Scientist: The target is a TfoX family protein from Hyphomicrobiales: MFGGAGVYCDGLMFGLVAGEVLYFRVDAGNGAAFAAEGLEPFTYQARGRDVVLPYRRVPERLFDDPDEMTAWAREALAAARRAAARRRPRHGRSRP

The starting nanobody, numbered sequentially along its chain, is: EVQLVESGGGLVQAGGSLRLSCVASGITFNQAVYAWYRQPPGNERDWVATINIKKIRYADSVKGRFTVSRDNAKNTLYLQMNSLEPEDTATYYCWDLDNIIWGQGTLVTVSS

Here is the predicted structure of the unmutated complex.
């Protein structure tokens, strides 16, 4: 249990806050921007293993720039939606 | 559904004070990231302050004059604005990272 809070849109988690650090969901569609700035992934330990979640720390400048924050948040939501579309729902494949 | 409604704007003399309110509602409301932004007439939106669960950050231009507070029981965010200056004239917006949503804005006019 990592003691954080989720950030949601339409019931879908696209971000999380842990230890006062904001992380956004990433995948191949938006990960290059995070990698270009050396932004660290969210990790925690479970049962002696490091678990890396598909979330990366946001640049600190986003808190000062409402338009850029919104743009990055929307890309994170898109990543979360892609991940949700890949999951097998109980009744079969869901559609966007 | 998440809605943000700002209120408390108006006309005030320089040196005066106003308190703005932003009432939030939603089915997943919890410890989200909130912000106040403002848009001066004819200009782009500027950041004012952000609440990140435990931490509040302020723009340099408002530090020491503006204070953000939150009433969790009422899902209400407040912006206390003291020592107002004419350059504080703007439409003030509440923003919520949950659902990536803006309020409608409330106009603050500071006369000299």
């Amino acid at each position: 249990m990592f003691g954080g809070a989720g950030v949601y849109c339409d019931g879908l988690m696209f971000g999380l806050v842990a230890g006062e650090v904001l992380y956004f969901r990433v995948d191949a569609g938006n990960g290059a921007a995070f990698a270009a700035e050396g932004l660290e992934p969210f990790t925690y330990q479970a049962r002696g293993r490091d678990v890396v979640l598909p979330y990366r720390r946001v640049p600190e400048r986003l808190f000062d720039d409402p338009d850029e924050m919104t743009a990055w948040a929307r890309e994170a939501l898109a990543a979360a939606r892609r991940a949700a579309a890949r999951r097998r729902p109980r009744h079969g494949r869901s559609r966007p | 559904e998440v809605q943000l409604v700002e209120s408390g704007g108006g006309l005030v003399q320089a040196g005066g004070s106003l308190r703005l309110s932003c009432v939030a509602s939603g089915i997943t409301f919890n410890q989200a990231v909130y912000a106040w932004y403002r848009q001066p007439p004819g200009n782009e939106r500027d950041w004012v302050a952000t609440i990140n669960i435990k931490k509040i950050r302020y723009a340099d231009s408002v530090k020491g004059r503006f204070t953000v507070s939150r009433d969790n029981a009422k899902n209400t965010l407040y912006l206390q604005m003291n020592s107002l200056e004419p350059e504080d004239t703007a439409t003030y917006y509440c923003w919520d990272l949950d659902n990536i949503i803006w309020g409608q804005g409330t106009l603050v006019t500071v006369s000299s």

All structures and binding changes here are a model's predictions, not observations.

What happens with N to W at position 52, D to I at 98 and N to H at 99 in the nanobody?

Colleague: Predicted affinity falls sharply, and the mutant has no reliable placement. In the parent sequence, N52 hydrogen-bonds to the backbone of target E20, D98 to that of Y8, and N99 to those of Y8 and D10. Disturbing these polar anchors together may be too much.

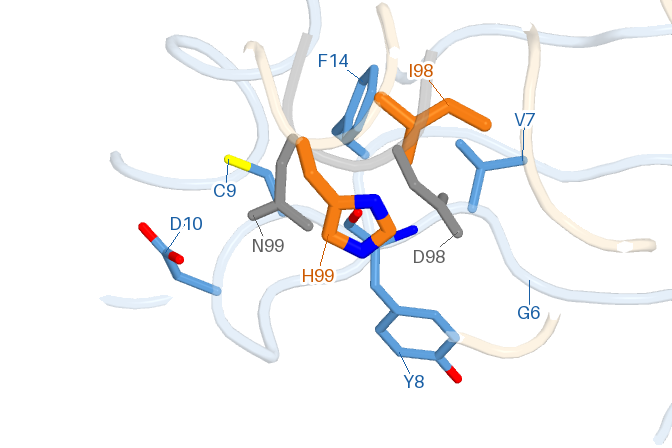
D to I at 98 and N to H at 99 near target V7 to D10, with old side chains gray, new ones orange and target residues blue. Here and below, any dashes link polar atoms that lie close in one sampled model; some don't hold up in repeat predictions, and the text doesn't count them.

Scientist: How about K to G at 54, D to N at 98 and I to M at 100?

Colleague: The modelled interface deteriorates. Position 54 only grazes target E20 either way, but N98 lacks the bond to target Y8 and M100 misses target T70. Binder N52 also loses its backbone bond, and L97 leaves target V7 and L22.

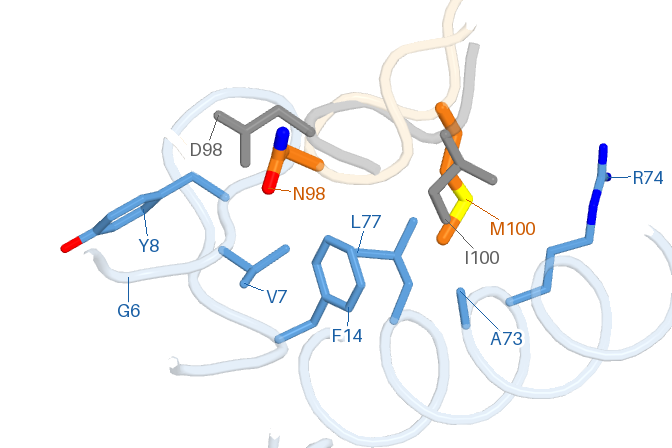
I to M at 100 and D to N at 98, with target V7, Y8, F14, A73, R74 and L77.

Scientist: And T to V at 28 with N to E at 30?

Colleague: That is computed to be strongly unfavorable, with no dependable binding mode. In CDR1, T28 has no lasting target contact and N30 only brushes target G6 and Y8, so the contacts don't explain the drop.

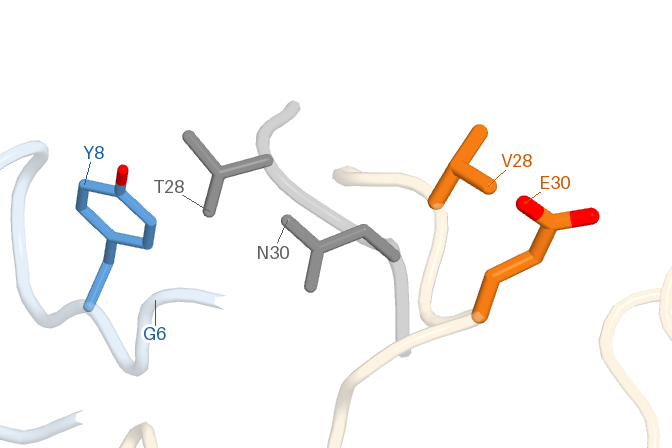
N to E at 30 and T to V at 28, overlaid on the parent pose by target G6 and Y8.

Scientist: What of T to G at 50, N to L at 99 and I to V at 100?

Colleague: The mutant is far inferior by the score, and its position is uncertain. Glycine removes the hydroxyl that bonds to the backbone of target F63, and leucine replaces polar N99. Valine shortens I100, which lies against target F14 and helix residues T70, A73, R74 and L77. Any of these could contribute.

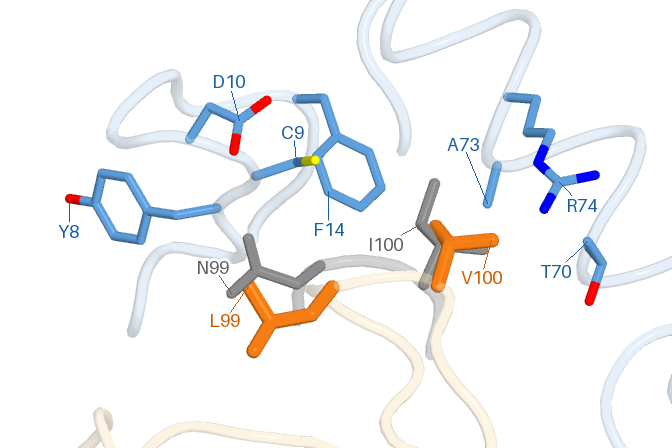
I to V at 100 and N to L at 99, overlaid on the parent pose by target Y8, F14, T70, A73 and R74.

Scientist: Suppose we take N to M at 52, D to N at 98 and I to M at 100?

Colleague: Predicted affinity rises, and this becomes the parent sequence. M52 trades a backbone bond for contact with target V17, E20, L22 and F63, a largely hydrophobic patch suited to a flexible, nonpolar chain. N98 keeps target V7 but not Y8, and M100 keeps all its neighbors except L77. Binder Y37 takes over from T50 in bonding to the F63 backbone. The same mutations at 98 and 100 lost ground alongside G54, which points toward M52 without isolating it.

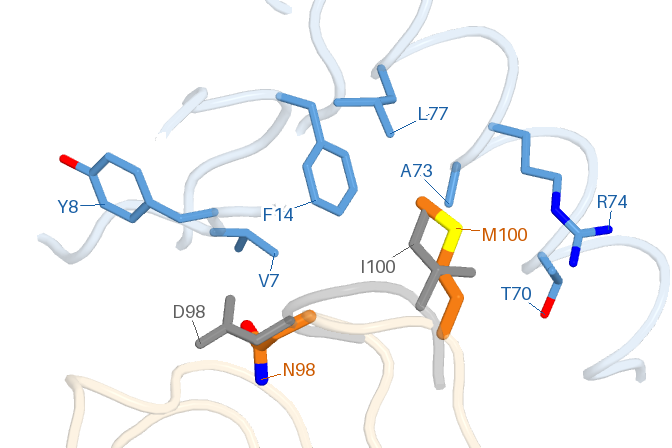
I to M at 100 and D to N at 98, with target V7, Y8, F14, T70, A73 and R74.

Scientist: What about V to M at 33, I to R at 53 and M to Y at 100?

Colleague: The modelled interface deteriorates badly, leaving no trustworthy pose. V33 lightly meets target V7, V17 and L22, I53 rests on A5 and V17, and M100 lies along the helix. Extra bulk, or a charge on that nonpolar surface, may fit poorly.

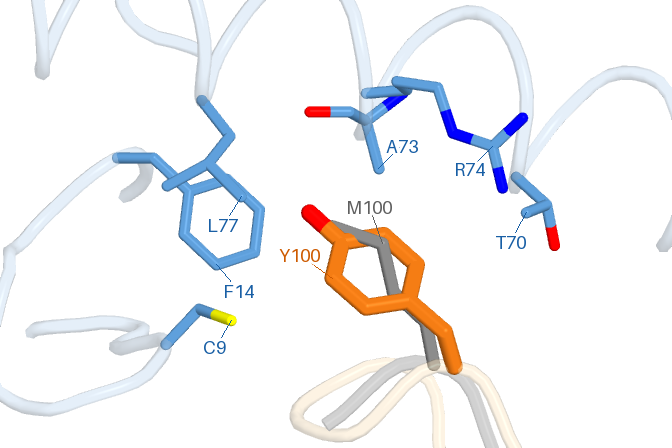
M to Y at 100, with target F14, T70, A73, R74 and L77.

Scientist: And A to S at 32, T to K at 50 and L to F at 97?

Colleague: They are computed to be highly unfavorable. Position 32 stays off the target, K50 still meets target F63, and F97 extends from F24 alone to V7, F14, L22 and M69 too. But binder R57 leaves F63 and switches its salt bridge from E60 to E20, while M100 loses F14. More contact at one position need not mean a better fit.

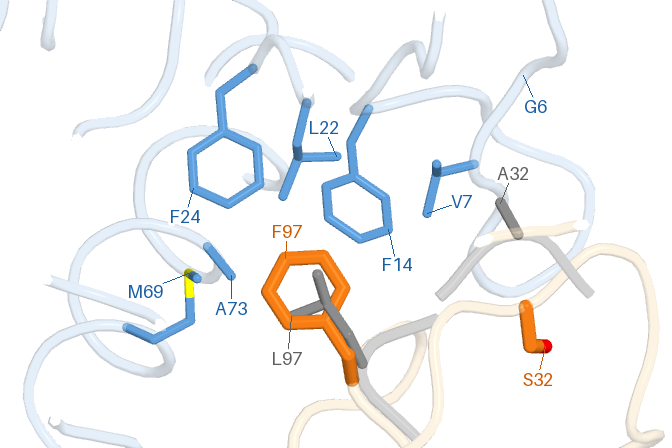
L to F at 97 and A to S at 32, with target V7, F14, L22, F24 and M69.

Scientist: How does L to F at 97 fare with V to N at 33 and R to Y at 57?

Colleague: Predicted affinity falls steeply, and the nanobody finds no settled position. Tyrosine cannot make R57's salt bridge to target E60, and asparagine puts a polar group near hydrophobic strand residues. F97 appears in another large loss, though again in company.

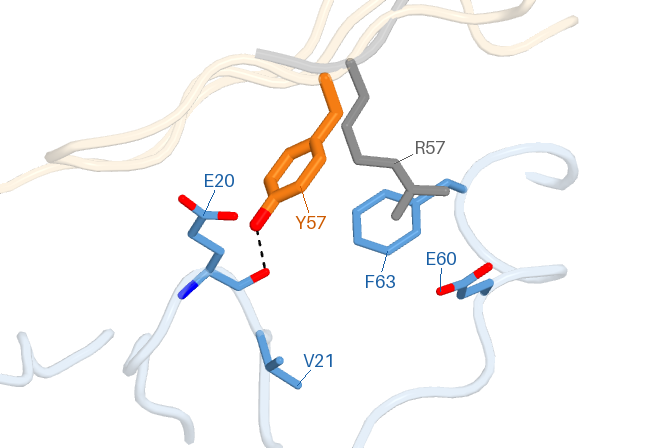
R to Y at 57, with target E20, E60 and F63.

Scientist: What does A to D at 32 do with R to F at 57?

Colleague: The mutant is superior by the score and is carried forward. F57 gives up the salt bridge to target E60 and the contact with F63 to lie against E20, while D32 makes no lasting contact. Binder N98 gains a bond to the backbone of target Y8, which may help. Evidently the model can do without that salt bridge.

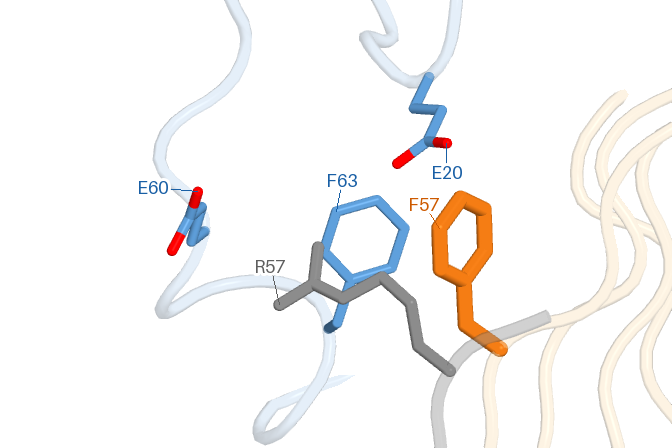
R to F at 57, with target E20, E60 and F63.

Scientist: And V to M at 33, T to N at 50 and L to T at 97?

Colleague: Here the modelled interface deteriorates severely, and no pose is convincing. In the parent sequence, L97 sits against target L22, F24 and M69, T50 against F63, and V33 just reaches V7 and V17. Smaller, polar threonine probably serves L97's hydrophobic site poorly, though the other mutations may share the cost.

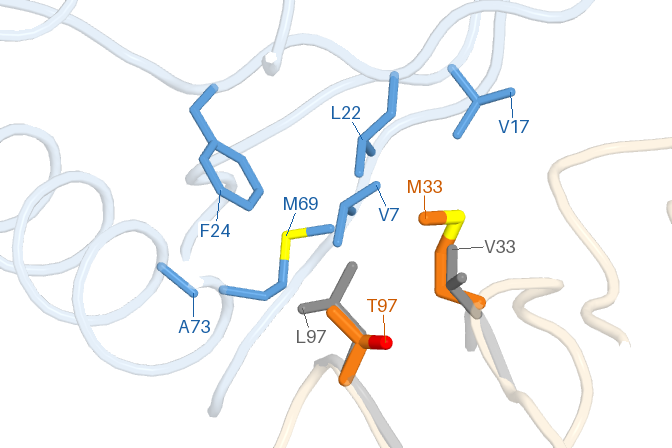
L to T at 97 and V to M at 33, overlaid on the parent pose by target V7, V17, L22, F24 and M69.

Scientist: What about I to F at 53, K to V at 55 and F to K at 57?

Colleague: The modelled interface improves, giving a new parent sequence. F53 covers target A5 and V17, as isoleucine did, with a broader face. V55 keeps K55's contact with target E20 but not its salt bridge, while K57 restores the bridge to E60 and the contact with F63. Lysine plausibly suits that spot by pairing a charged tip with a nonpolar stem. These changes together outweigh binder M52 losing L22 and M100 losing L77.

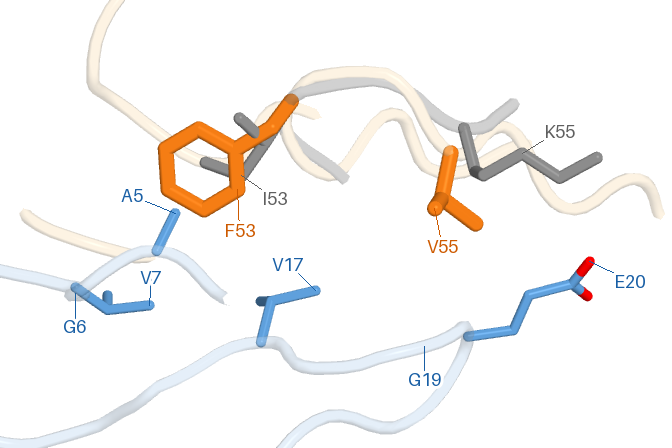
I to F at 53 and K to V at 55, with target A5, V17 and E20.

Scientist: Does Q to N at 31 with N to R at 99 change anything?

Colleague: Predicted affinity holds about level, so the parent sequence stays. N31 picks up target A5 and binder M100 reaches L77, without clear benefit. Position 99 now only skims target C9, whether it is asparagine or arginine.

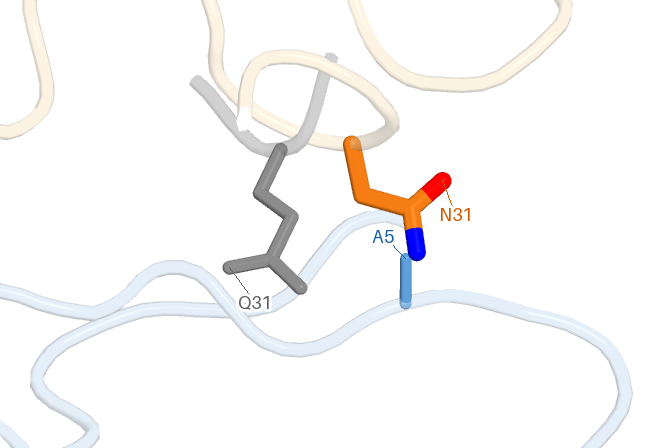
Q to N at 31, with target A5.

Scientist: And F to I at 29, Y to M at 34 and N to R at 99?

Colleague: The mutant is comparable by the score and isn't kept. Positions 29 and 34 have no persistent target contact before or after. R99 brushes target C9 and D10 without forming a salt bridge, and binder M100 adds F14.

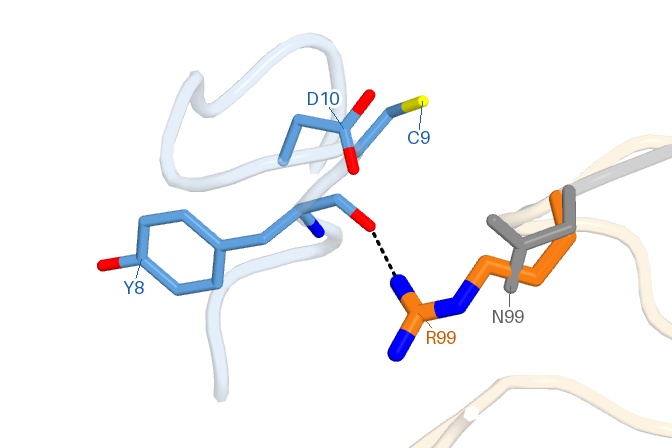
N to R at 99, with target Y8, C9 and D10.

Scientist: What follows from F to I at 53 and L to G at 97?

Colleague: A large fall in predicted affinity. I53 still covers target A5 and V17, but G97 abandons L22 and F24 and hardly reaches F14. Binder K57 loses F63, and gains such as a hydrogen bond from binder W95 to T70 don't compensate. Since earlier parent sequences carried I53, the emptied hydrophobic site at 97 is the likelier cause.

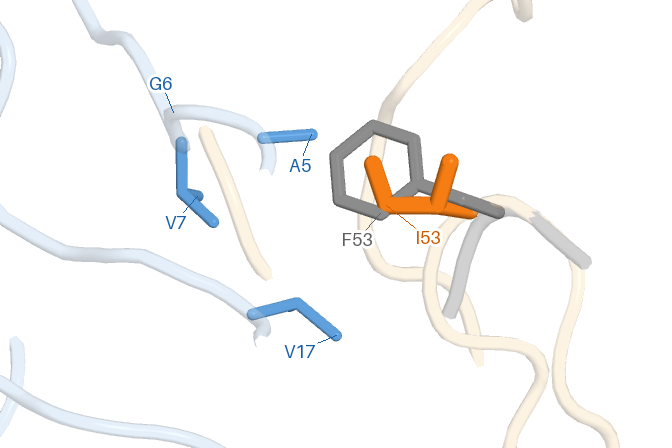
F to I at 53, with target A5, G6, V7 and V17.

Scientist: How about Y to M at 34, I to T at 56 and N to R at 99?

Colleague: That is computed to be roughly neutral, and the parent sequence remains. Neither 34 nor 56 engages the target steadily, position 99 shifts its faint contact from target C9 to D10, and binder M52 regains L22. Arginine at 99 seems tolerated, with no evident advantage.

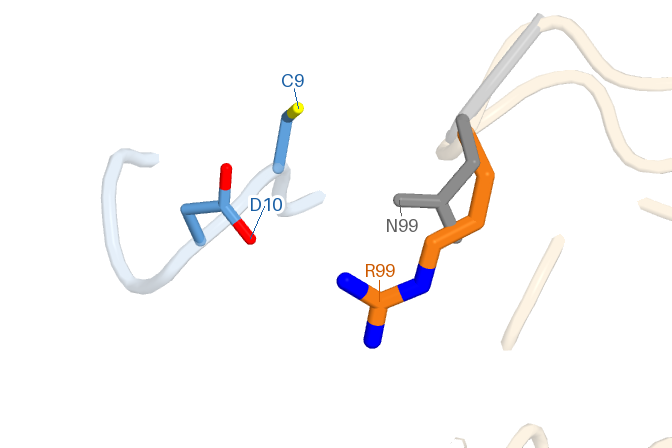
N to R at 99, with target C9 and D10.

Scientist: And F to M at 53, K to I at 57 and N to D at 98?

Colleague: The result is much inferior by the score, with no credible docking. The mutations remove the ring over target A5 and V17, the charge facing E60, and the amide bonded to the Y8 backbone. Earlier designs managed without each, so the combination may be what matters.

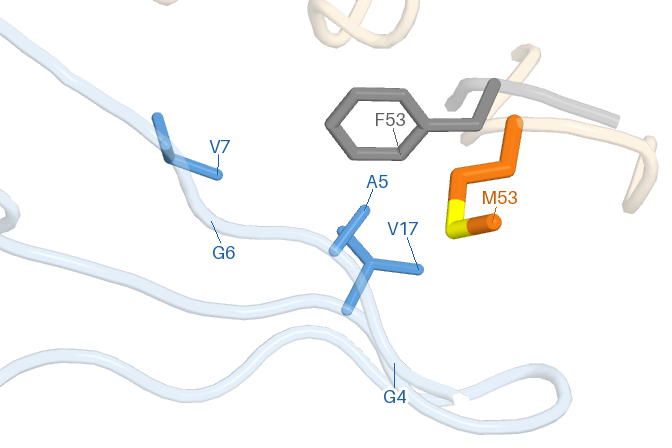
F to M at 53, with target A5, V7 and V17.

Scientist: What about T to L at 50, M to F at 52 and N to L at 99?

Colleague: Predicted affinity falls a long way. L50 keeps target F63 and F52 keeps V17 and F63, but L99 loses its slight contact with C9. Binder K57 comes off F63, while M100 gains F14. Crowding around F63 is possible, though these modest shifts don't account for so large a loss.

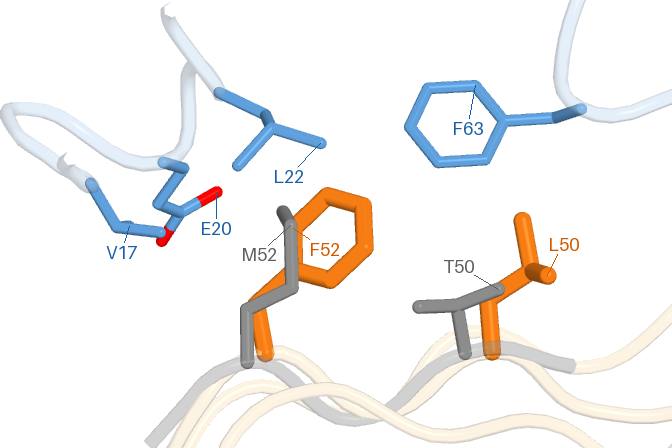
M to F at 52 and T to L at 50, with target V17, E20, L22 and F63.

Scientist: And N to G at 98 with M to P at 100?

Colleague: The pair is computed to be unfavorable. G98 loses the bond to the backbone of target Y8 and merely grazes C9. P100 retains target T70 but not A73 or R74, presumably because its compact ring lacks methionine's reach. Small gains by binder M52 and W95 don't offset this.

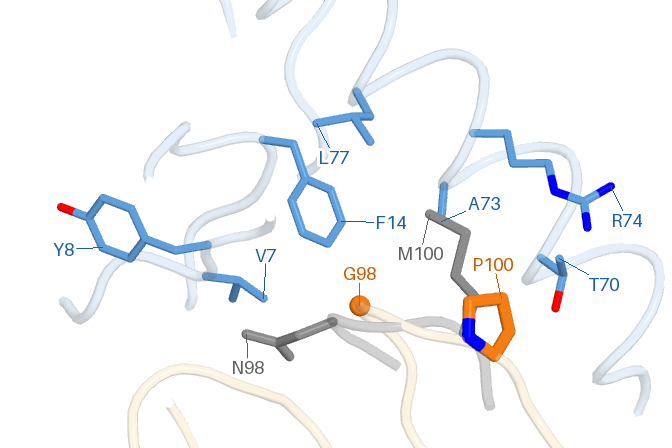
M to P at 100 and N to G at 98, with target Y8, T70, A73 and R74.

Scientist: What happens with V to S at 33, L to I at 97 and N to R at 98?

Colleague: The modelled interface deteriorates greatly, and the placement becomes unreliable. Serine adds polarity near target V7, isoleucine changes the shape presented to L22 and F24, and arginine replaces the short amide bonded to Y8. Their separate effects can't be told apart.

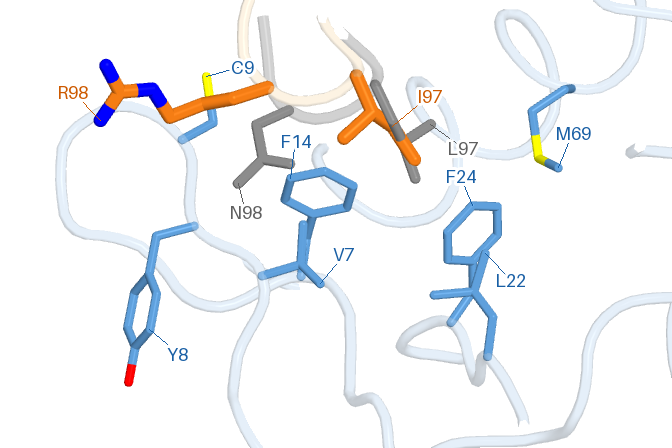
L to I at 97 and N to R at 98, with target V7, Y8, L22 and F24.

Scientist: Which design comes out best overall?

Colleague: The current parent sequence, which is far superior to the start by the score and has a confidently predicted interface. It carries the new residues D32, M52, F53, V55, K57, N98 and M100: EVQLVESGGGLVQAGGSLRLSCVASGITFNQDVYAWYRQPPGNERDWVATIMFKVIKYADSVKGRFTVSRDNAKNTLYLQMNSLEPEDTATYYCWDLNNMIWGQGTLVTVSS

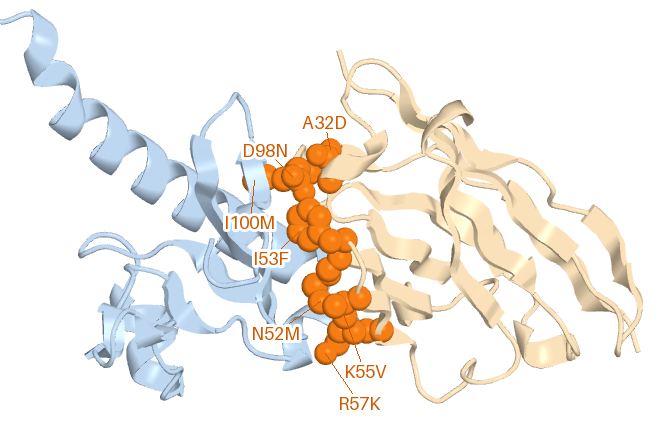
The final complex, with the target pale blue, the binder pale orange and side chains that differ from the start as orange spheres.

Scientist: So what does this target want from a binder?

Colleague: The predictions favor well-fitted nonpolar contacts with a few polar anchors. In CDR2, that means flexible M52 against target V17 and F63, hydrophobic F53 over A5 and V17, and small T50 beside F63. V55 sits by target E20, and K57 pairs with E60, although that salt bridge is dispensable.

In CDR3, they favor L97 against target L22 and F24, a short polar residue at 98 for the Y8 backbone, and a long nonpolar chain at 100 along T70, A73 and R74. Binder W95 covers target M69, while framework residues Y37, W47 and W102 hold F63 and P66, with Y37 bonding to the F63 backbone.

The predictions argue against replacing binder V33, T50 or L97, since every mutant that does so fares far worse. They also discourage large rings at 52, and proline or tyrosine at 100. Each mutant combines mutations, so these cautions about individual positions remain inferences.